# Side-chain substitutions in a minibinder against ParE

The target was plasmid stabilization protein ParE.

Target sequence: MPKIALTSKADSDLEGIYEHYEPRLGAEKAEEVISQVLEAITRLETFPQLGKASDIPDCRELIISNYPYRSIYTRKGDTILIYRILHQHAERPEDW

Starting minibinder: QITRKPARSMAELRRELERALADREPGRVHVIRLRHVTIRLRRLENGNPYFEVARNGTVIFVLFGPDPANALRFALAGAKHALQ

Structure prediction before any mutation:
Amino acid sequence: MPKIALTSKADSDLEGIYEHYEPRLGAEKAEEVISQVLEAITRLETFPQLGKASDIPDCRELIISNYPYRSIYTRKGDTILIYRILHQHAERPEDW
Amino acid sequence: QITRKPARSMAELRRELERALADREPGRVHVIRLRHVTIRLRRLENGNPYFEVARNGTVIFVLFGPDPANALRFALAGAKHALQ
Repeated sequence: MPKIALTSKADSDLEGIYEHYEPRLGAEKAEEVISQVLEAITRLETFPQLGKASDIPDCRELIISNYPYRSIYTRKGDTILIYRILHQHAERPEDW
Repeated sequence: QITRKPARSMAELRRELERALADREPGRVHVIRLRHVTIRLRRLENGNPYFEVARNGTVIFVLFGPDPANALRFALAGAKHALQ
């Protein structure tokens, strides 16, 4: 089974999500959103093909069902790398 | 290496991980167990946390990143997954 690794950019994406929810709906809701995103990502350990193919070569996209986010990931050998966690409607950054 | 007392719940695991994260000494490894899950935590030379989550001795999550709060959250999510 593959290992799951979170990149620095994905970590920063999570900080942005937390900072979006915390002032609007409080820390408890912000924690819940982050927890749900991370729980979805942990399922990739068991189901690495759960996401759909991405327009980015060799990447897949995991849709976070309860929140408007998607995770961009790739598999390199026995490791799944989580590159980004973006809002569902966000344009893809040019500097992946 | 510091082997912390085994946690008996996710809440205890969180508290032990928080205590381990407070140790900023680079390279010092904290080992925390909850049932068949083992978490190994240290700080890298740049201060960033580094976690491994293992299920029955097999590493399934490797976590590193600049934000200790997110590292804690991901370690807990990984442990919760591994307990199922």

No experiment stands behind the structures or outcomes described here; all are computed predictions.

## 1. F61Y and D67R

In the starting design, which served as the first template, binder Phe61 rested against target Glu45. Binder Asp67 made a backbone hydrogen bond to target Asp11, bringing like charges close. Together, F61Y and D67R appeared to have little effect on predicted binding, and the template was kept.

Tyr61 touched target Ile4, Thr42 and Glu45 and hydrogen-bonded to the Thr42 backbone. Arg67 kept the bond to target Asp11 and lay against it and Glu15. These plausible contacts did not explain the lack of gain.

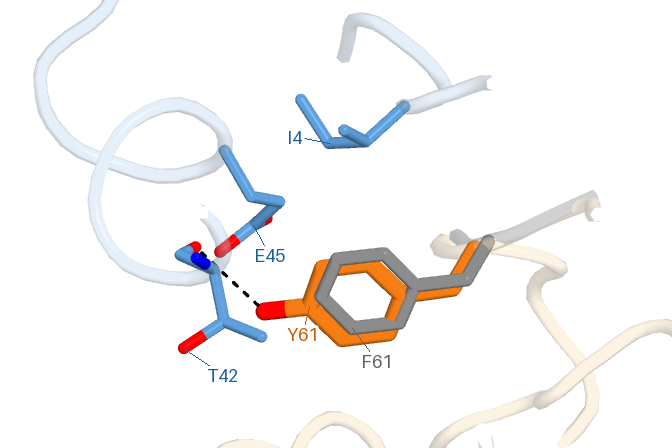
F61Y beside target Ile4, Thr42 and Glu45, with the old side chain gray, the new one orange and target residues blue. Each close-up shows one of several predicted models, with close polar atoms joined by dashes; the text goes by what most predictions agree on, which may be fewer bonds.

## 2. F74R and K80D

On the binder's second helix, Phe74 nestled among target Ile4, Leu6, Leu38, Ile41 and Thr42, while Lys80 formed a salt bridge with target Glu39. Checked in silico, F74R with K80D looked like a severe downgrade and was discarded.

The mutant could not be placed reliably on the target. Putting a charge into a greasy patch and an acid opposite another acid could both have contributed.

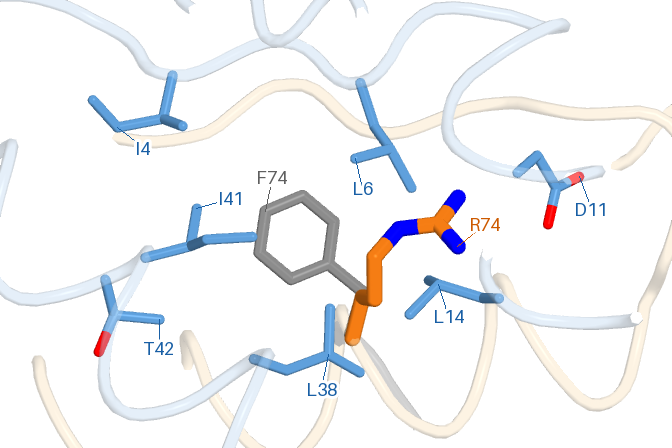
F74R laid onto the template's pose, near target Ile4, Leu6, Leu38, Ile41 and Thr42.

## 3. F74W and H81I

This mutant replaced binder Phe74 in the same hydrophobic patch, along with His81, which touched target Thr42 and hydrogen-bonded to Glu45. F74W with H81I was predicted to be a likely improvement and became the template.

The binder shifted. Trp74 hydrogen-bonded to target Asp11 and lay against Leu14, Glu15 and Ile34, while Ile81 met target Leu38 and Glu39. Binder Val62 gained a backbone bond with target Leu6, although binder Asp67 and Asn70 lost their bonds to Asp11. Better helix packing and longer strand pairing may have outweighed those losses, but neither substitution could be credited alone.

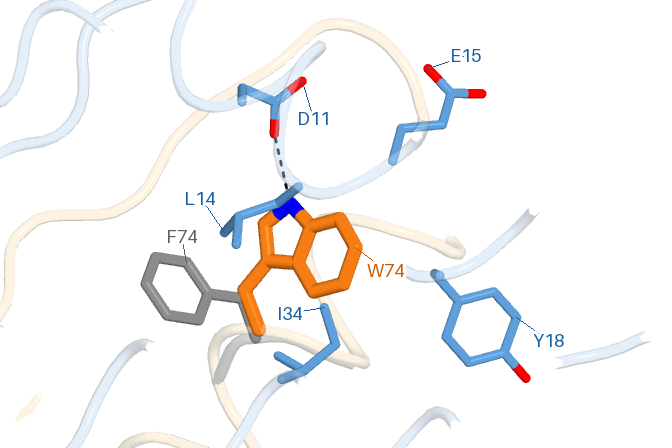
F74W with the old binder laid onto the new pose, near target Asp11, Leu14, Glu15 and Ile34.

## 4. W74F and Q84Y

Binder Trp74, bonded to target Asp11, was returned to phenylalanine, and the terminal Gln84, which grazed target Glu39, became tyrosine. The pair appeared to impair predicted binding greatly and was not kept.

Phe74 had the same target neighbors but no hydrogen bond, and Tyr84 found no lasting partner. Losing the indole NH, a donor that phenylalanine lacks, was a plausible cause, though untested on its own.

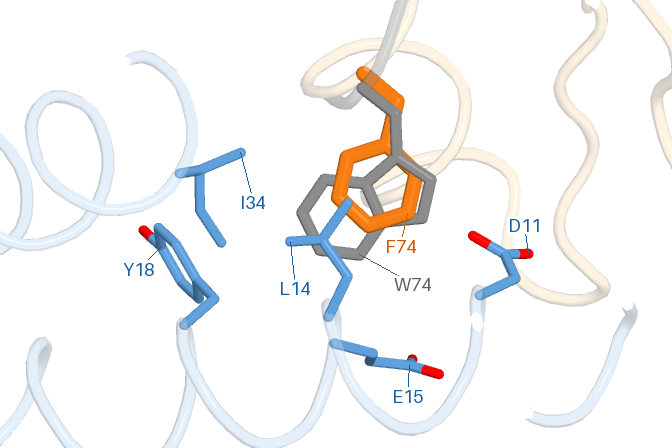
W74F among target Asp11, Leu14, Glu15, Tyr18 and Ile34.

## 5. T58R

Thr58, on the binder's fourth strand, had no consistent contact with the target. In silico, T58R looked like an upgrade, and it joined the template.

Arg58 leaned against Met1 at the target's N terminus. The gain belonged to this substitution alone, probably because the long side chain spanned a gap that threonine could not.

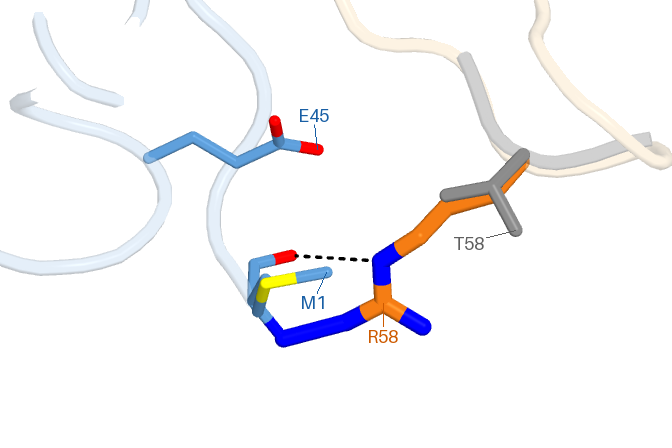
T58R near target Met1 and Glu45.

## 6. F61W and V62W

Binder Phe61 now touched target Ile4, Leu38 and Thr42. Its neighbor Val62 contacted target Lys3 and Ala5 and paired its backbone with Ile4 and Leu6. Changing both to tryptophan was likely a major setback, according to the prediction, and the template stood.

Trp61 retained only target Ile4. Trp62 reached target Thr79 but lost the bond to Leu6. Binder Ile60 also lost its bond to target Ile4, and binder Arg55 its salt bridge with Glu45. The bulky rings may have pried the paired strands apart.

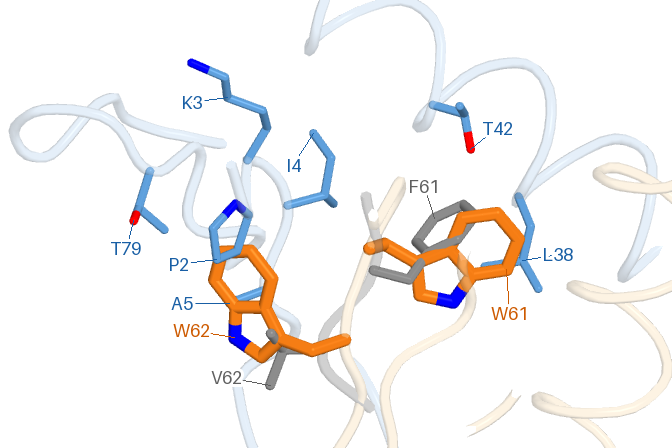
F61W and V62W beside target Lys3, Ile4, Ala5, Leu38, Thr42 and Thr79.

## 7. F61V and Q84H

Here valine replaced binder Phe61, which spanned target Ile4, Leu38 and Thr42, and histidine replaced Gln84, at the fringe of target Glu39. The substitutions appeared to weaken modelled binding sharply and were dropped.

Val61 only brushed target Thr42, His84 made no stable contact, and binder Val62 lost its backbone bond with target Leu6. Valine was probably too short to fill the space between the target's strand and helix.

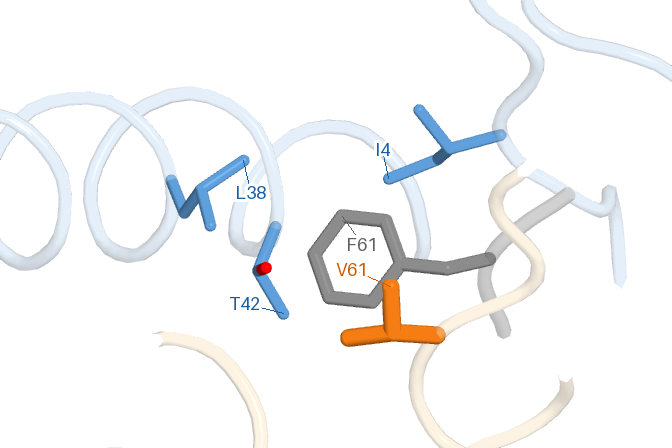
F61V facing target Ile4, Leu38 and Thr42.

## 8. I81E

Binder Ile81 sat against Leu38, Glu39 and Thr42 on a target helix. Tested computationally, I81E looked like a large downgrade, so isoleucine stayed.

The binder moved, leaving Glu81 against target Ser35 and separating binder Arg55, Arg58 and Val59 from their partners. A carboxylate probably suited neither the nonpolar Leu38 nor the acidic Glu39 of the target.

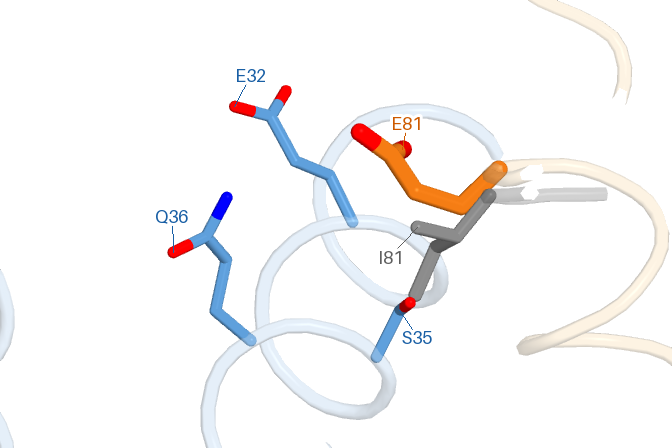
I81E with the old binder laid onto the new pose, near target Glu32, Ser35 and Gln36.

## 9. I60R and F61Y

Binder Ile60 paired its backbone with target Ile4 and touched Glu45, while Phe61 contacted target Ile4, Leu38 and Thr42. I60R with F61Y was computed to be a likely setback and was not carried forward.

Arg60 formed a salt bridge with target Glu45, but binder Arg55 lost its own, so one bridge merely replaced another. Tyr61 hydrogen-bonded to target Thr42 and left Leu38, and binder Ile81 came away from Thr42. The polar gains may not have repaid the lost packing.

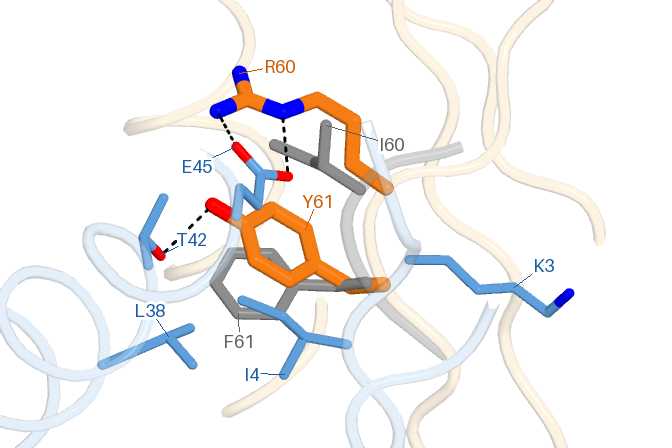
I60R and F61Y near target Ile4, Leu38, Thr42 and Glu45.

## 10. L63Y and F64E

Further along the binder's fourth strand, Leu63 touched target Leu6, and Phe64 skimmed target Leu6, Ser8 and Asp11. L63Y with F64E appeared to improve predicted binding, and both entered the template.

Tyr63 stayed against target Leu6 and added a hydrogen bond to Asp11, which Glu64 scarcely reached. Binder Arg14 gained a salt bridge with target Glu31 as binder Arg55 lost its bridge with Glu45. The new hydrogen bond may have helped, although the two substitutions were not separated.

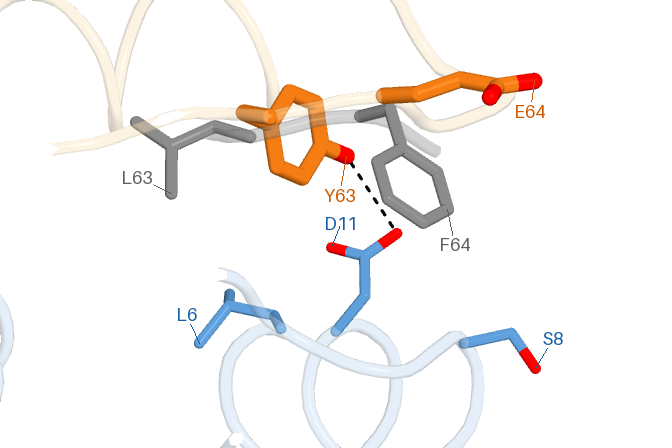
L63Y and F64E beside target Leu6, Ser8 and Asp11.

## 11. W74R and A77G

Binder Trp74 bonded to target Asp11 and covered Leu14, Glu15 and Ile34, while Ala77 lightly touched target Ile34, Ser35 and Leu38. Checked in silico, W74R with A77G looked like a steep downgrade, leaving the template unchanged.

Arg74 made a salt bridge with target Asp11, bonded to its backbone and still touched Leu14, but gave up Glu15 and Ile34. Gly77 had no persistent contact. Charge pairing seemingly could not replace a broad ring, and glycine may also have loosened the helix.

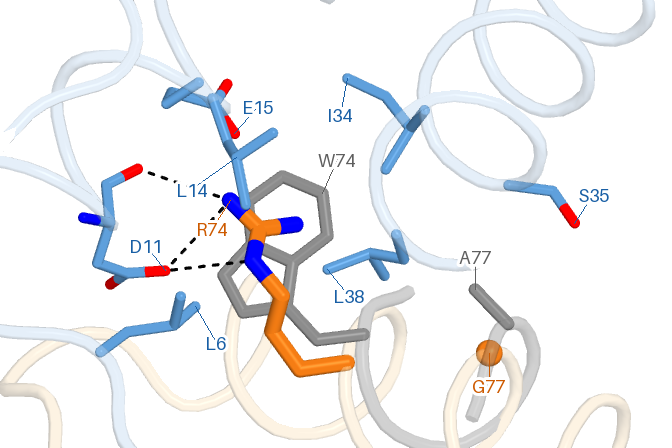
W74R and A77G near target Asp11, Leu14, Glu15, Ile34 and Leu38.

## 12. Y63I and G78V

Binder Tyr63 touched target Leu6 and bonded to Asp11, whereas Gly78, in the second helix, had no regular partner. Y63I with G78V was predicted to be a likely improvement and became the template.

Ile63 made no sustained contact, so the tyrosine's hydrogen bond had been dispensable. Val78 only grazed target Leu38. Elsewhere, binder Phe61 gained target Leu38 and Ile41, and binder Arg55 recovered its bridge with Glu45 while Arg14 lost its own. The benefit may have been indirect, through a steadier helix or a better-seated strand.

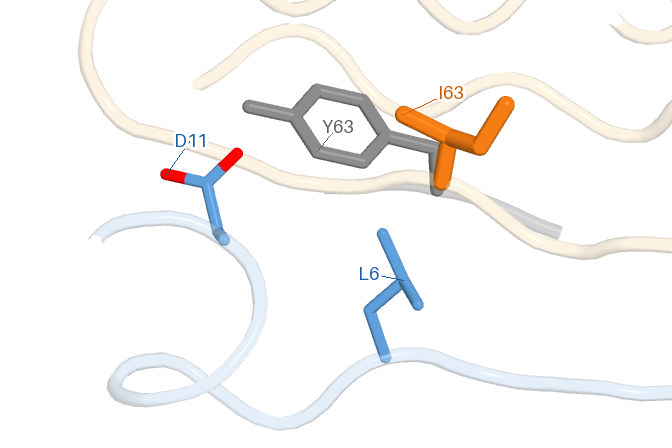
Y63I near target Leu6 and Asp11.

## 13. F61I and N70K

Binder Phe61 now lay among target Ile4, Leu6, Leu38 and Ile41, and Asn70, on the second helix, hydrogen-bonded to target Glu15. F61I with N70K appeared to impair computed binding severely and was set aside.

Lys70 gained a salt bridge with target Glu15, but Ile61 reached only target Ile4. The lost hydrophobic packing probably cost more than the charge pair returned.

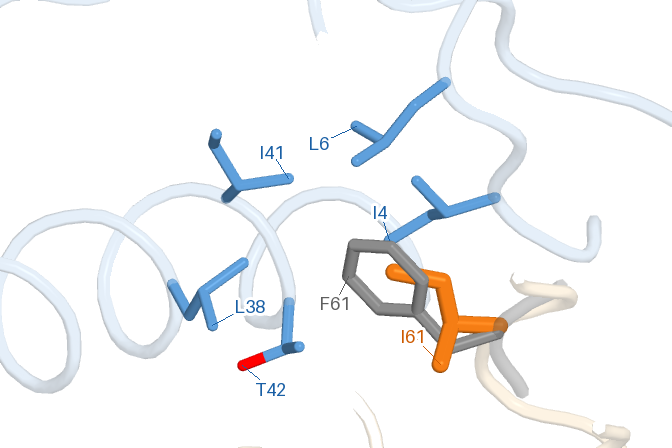
F61I among target Ile4, Leu6, Leu38, Ile41 and Thr42.

## 14. F61L and I81V

Two binder side chains were made smaller: Phe61, in that same cluster, and Ile81, against target Leu38, Glu39 and Thr42. In silico, F61L with I81V looked like a major downgrade, and neither was kept.

Leu61 held only target Ile4, and Val81 only target Glu39. Both remained hydrophobic, which suggested that size and shape mattered too, though the loss could not be divided between them.

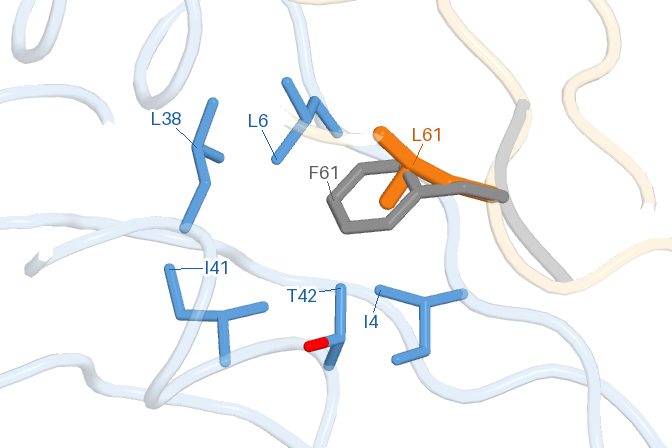
F61L facing target Ile4, Leu6, Leu38, Ile41 and Thr42.

## 15. V62Q and V78R

Binder Val62 touched target Lys3 and paired its backbone with Ile4, while Val78 just reached target Leu38. By prediction, V62Q with V78R was likely a setback, and the template remained.

In a shifted pose, Gln62 hydrogen-bonded to target Glu45 and the Ile4 backbone. Arg78 bonded to the backbone of target Ser35 and formed a salt bridge with Glu39. Binder Glu64 now paired with target Ile4 in place of binder Ile60, so the new polar contacts may have come at the price of a poorer strand register.

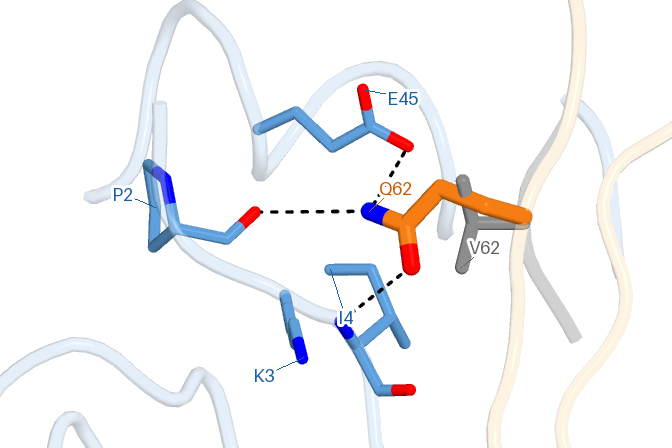
V62Q with the old binder laid onto the new pose, near target Lys3, Ile4 and Glu45.

## 16. V59Y and V78Q

Binder Val59 rested on target Lys3, and Val78 sat at the edge of target Leu38. V59Y with V78Q appeared to reduce predicted binding greatly and was rejected.

Tyr59 made only glancing contact with target Lys3 and Glu45. Gln78 hydrogen-bonded to target Thr42, and binder Val62 regained its backbone bond with target Leu6. These contacts did not account for so large a loss.

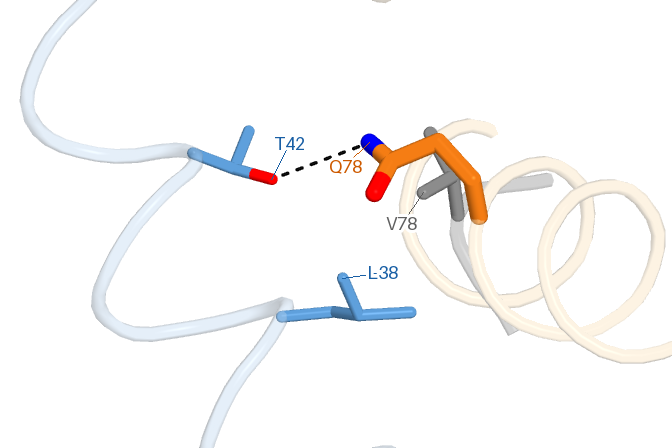
V78Q beside target Leu38 and Thr42.

## What the predictions favored against ParE

The best design was mutant 12, predicted to be far better than the start. It carried T58R, L63I, F64E, W at position 74 (F74W), G78V and H81I.

Its sequence: QITRKPARSMAELRRELERALADREPGRVHVIRLRHVTIRLRRLENGNPYFEVARNGRVIFVIEGPDPANALRWALAVAKIALQ

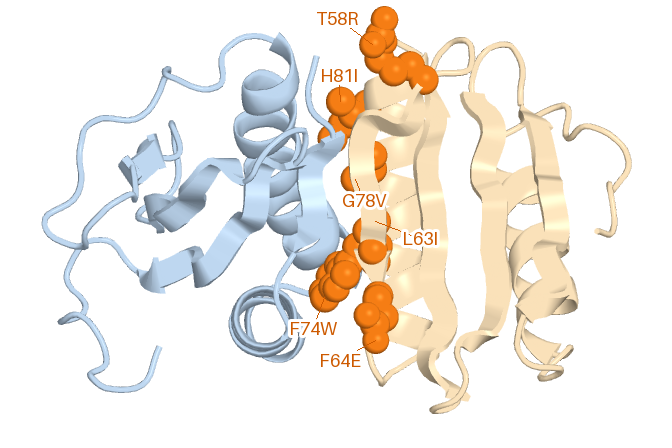
The whole final complex, with the target pale blue, the binder pale orange and side chains that differ from the start shown as orange spheres.

The predictions favored a binder strand paired with the target's N-terminal strand, with binder Ile60 and Val62 bonded to the backbone of target Ile4. Between them, phenylalanine at 61 fitted target Ile4, Leu6, Leu38 and Ile41. Mutants with valine, isoleucine, leucine or tryptophan there fared far worse, and those with tyrosine were level or worse, although each carried a second substitution. Arginine at binder position 58 was favored and reached target Met1, while binder Arg55 paired with target Glu45.

On the binder's helix, the preferred residues were tryptophan at 74, combining broad packing with a hydrogen bond to target Asp11, and isoleucine at 81, against target Leu38, Glu39 and Thr42. Compact valines were favored at binder positions 59, 62 and 78.

The clearest thing to avoid was glutamate at binder position 81. Paired substitutions also argued against arginine at 74, bulky rings at 59 and 62, and long polar side chains at 78. Added salt bridges and hydrogen bonds generally failed to rescue predicted binding when the packing of binder Phe61 or Trp74, or the strand register, was disturbed.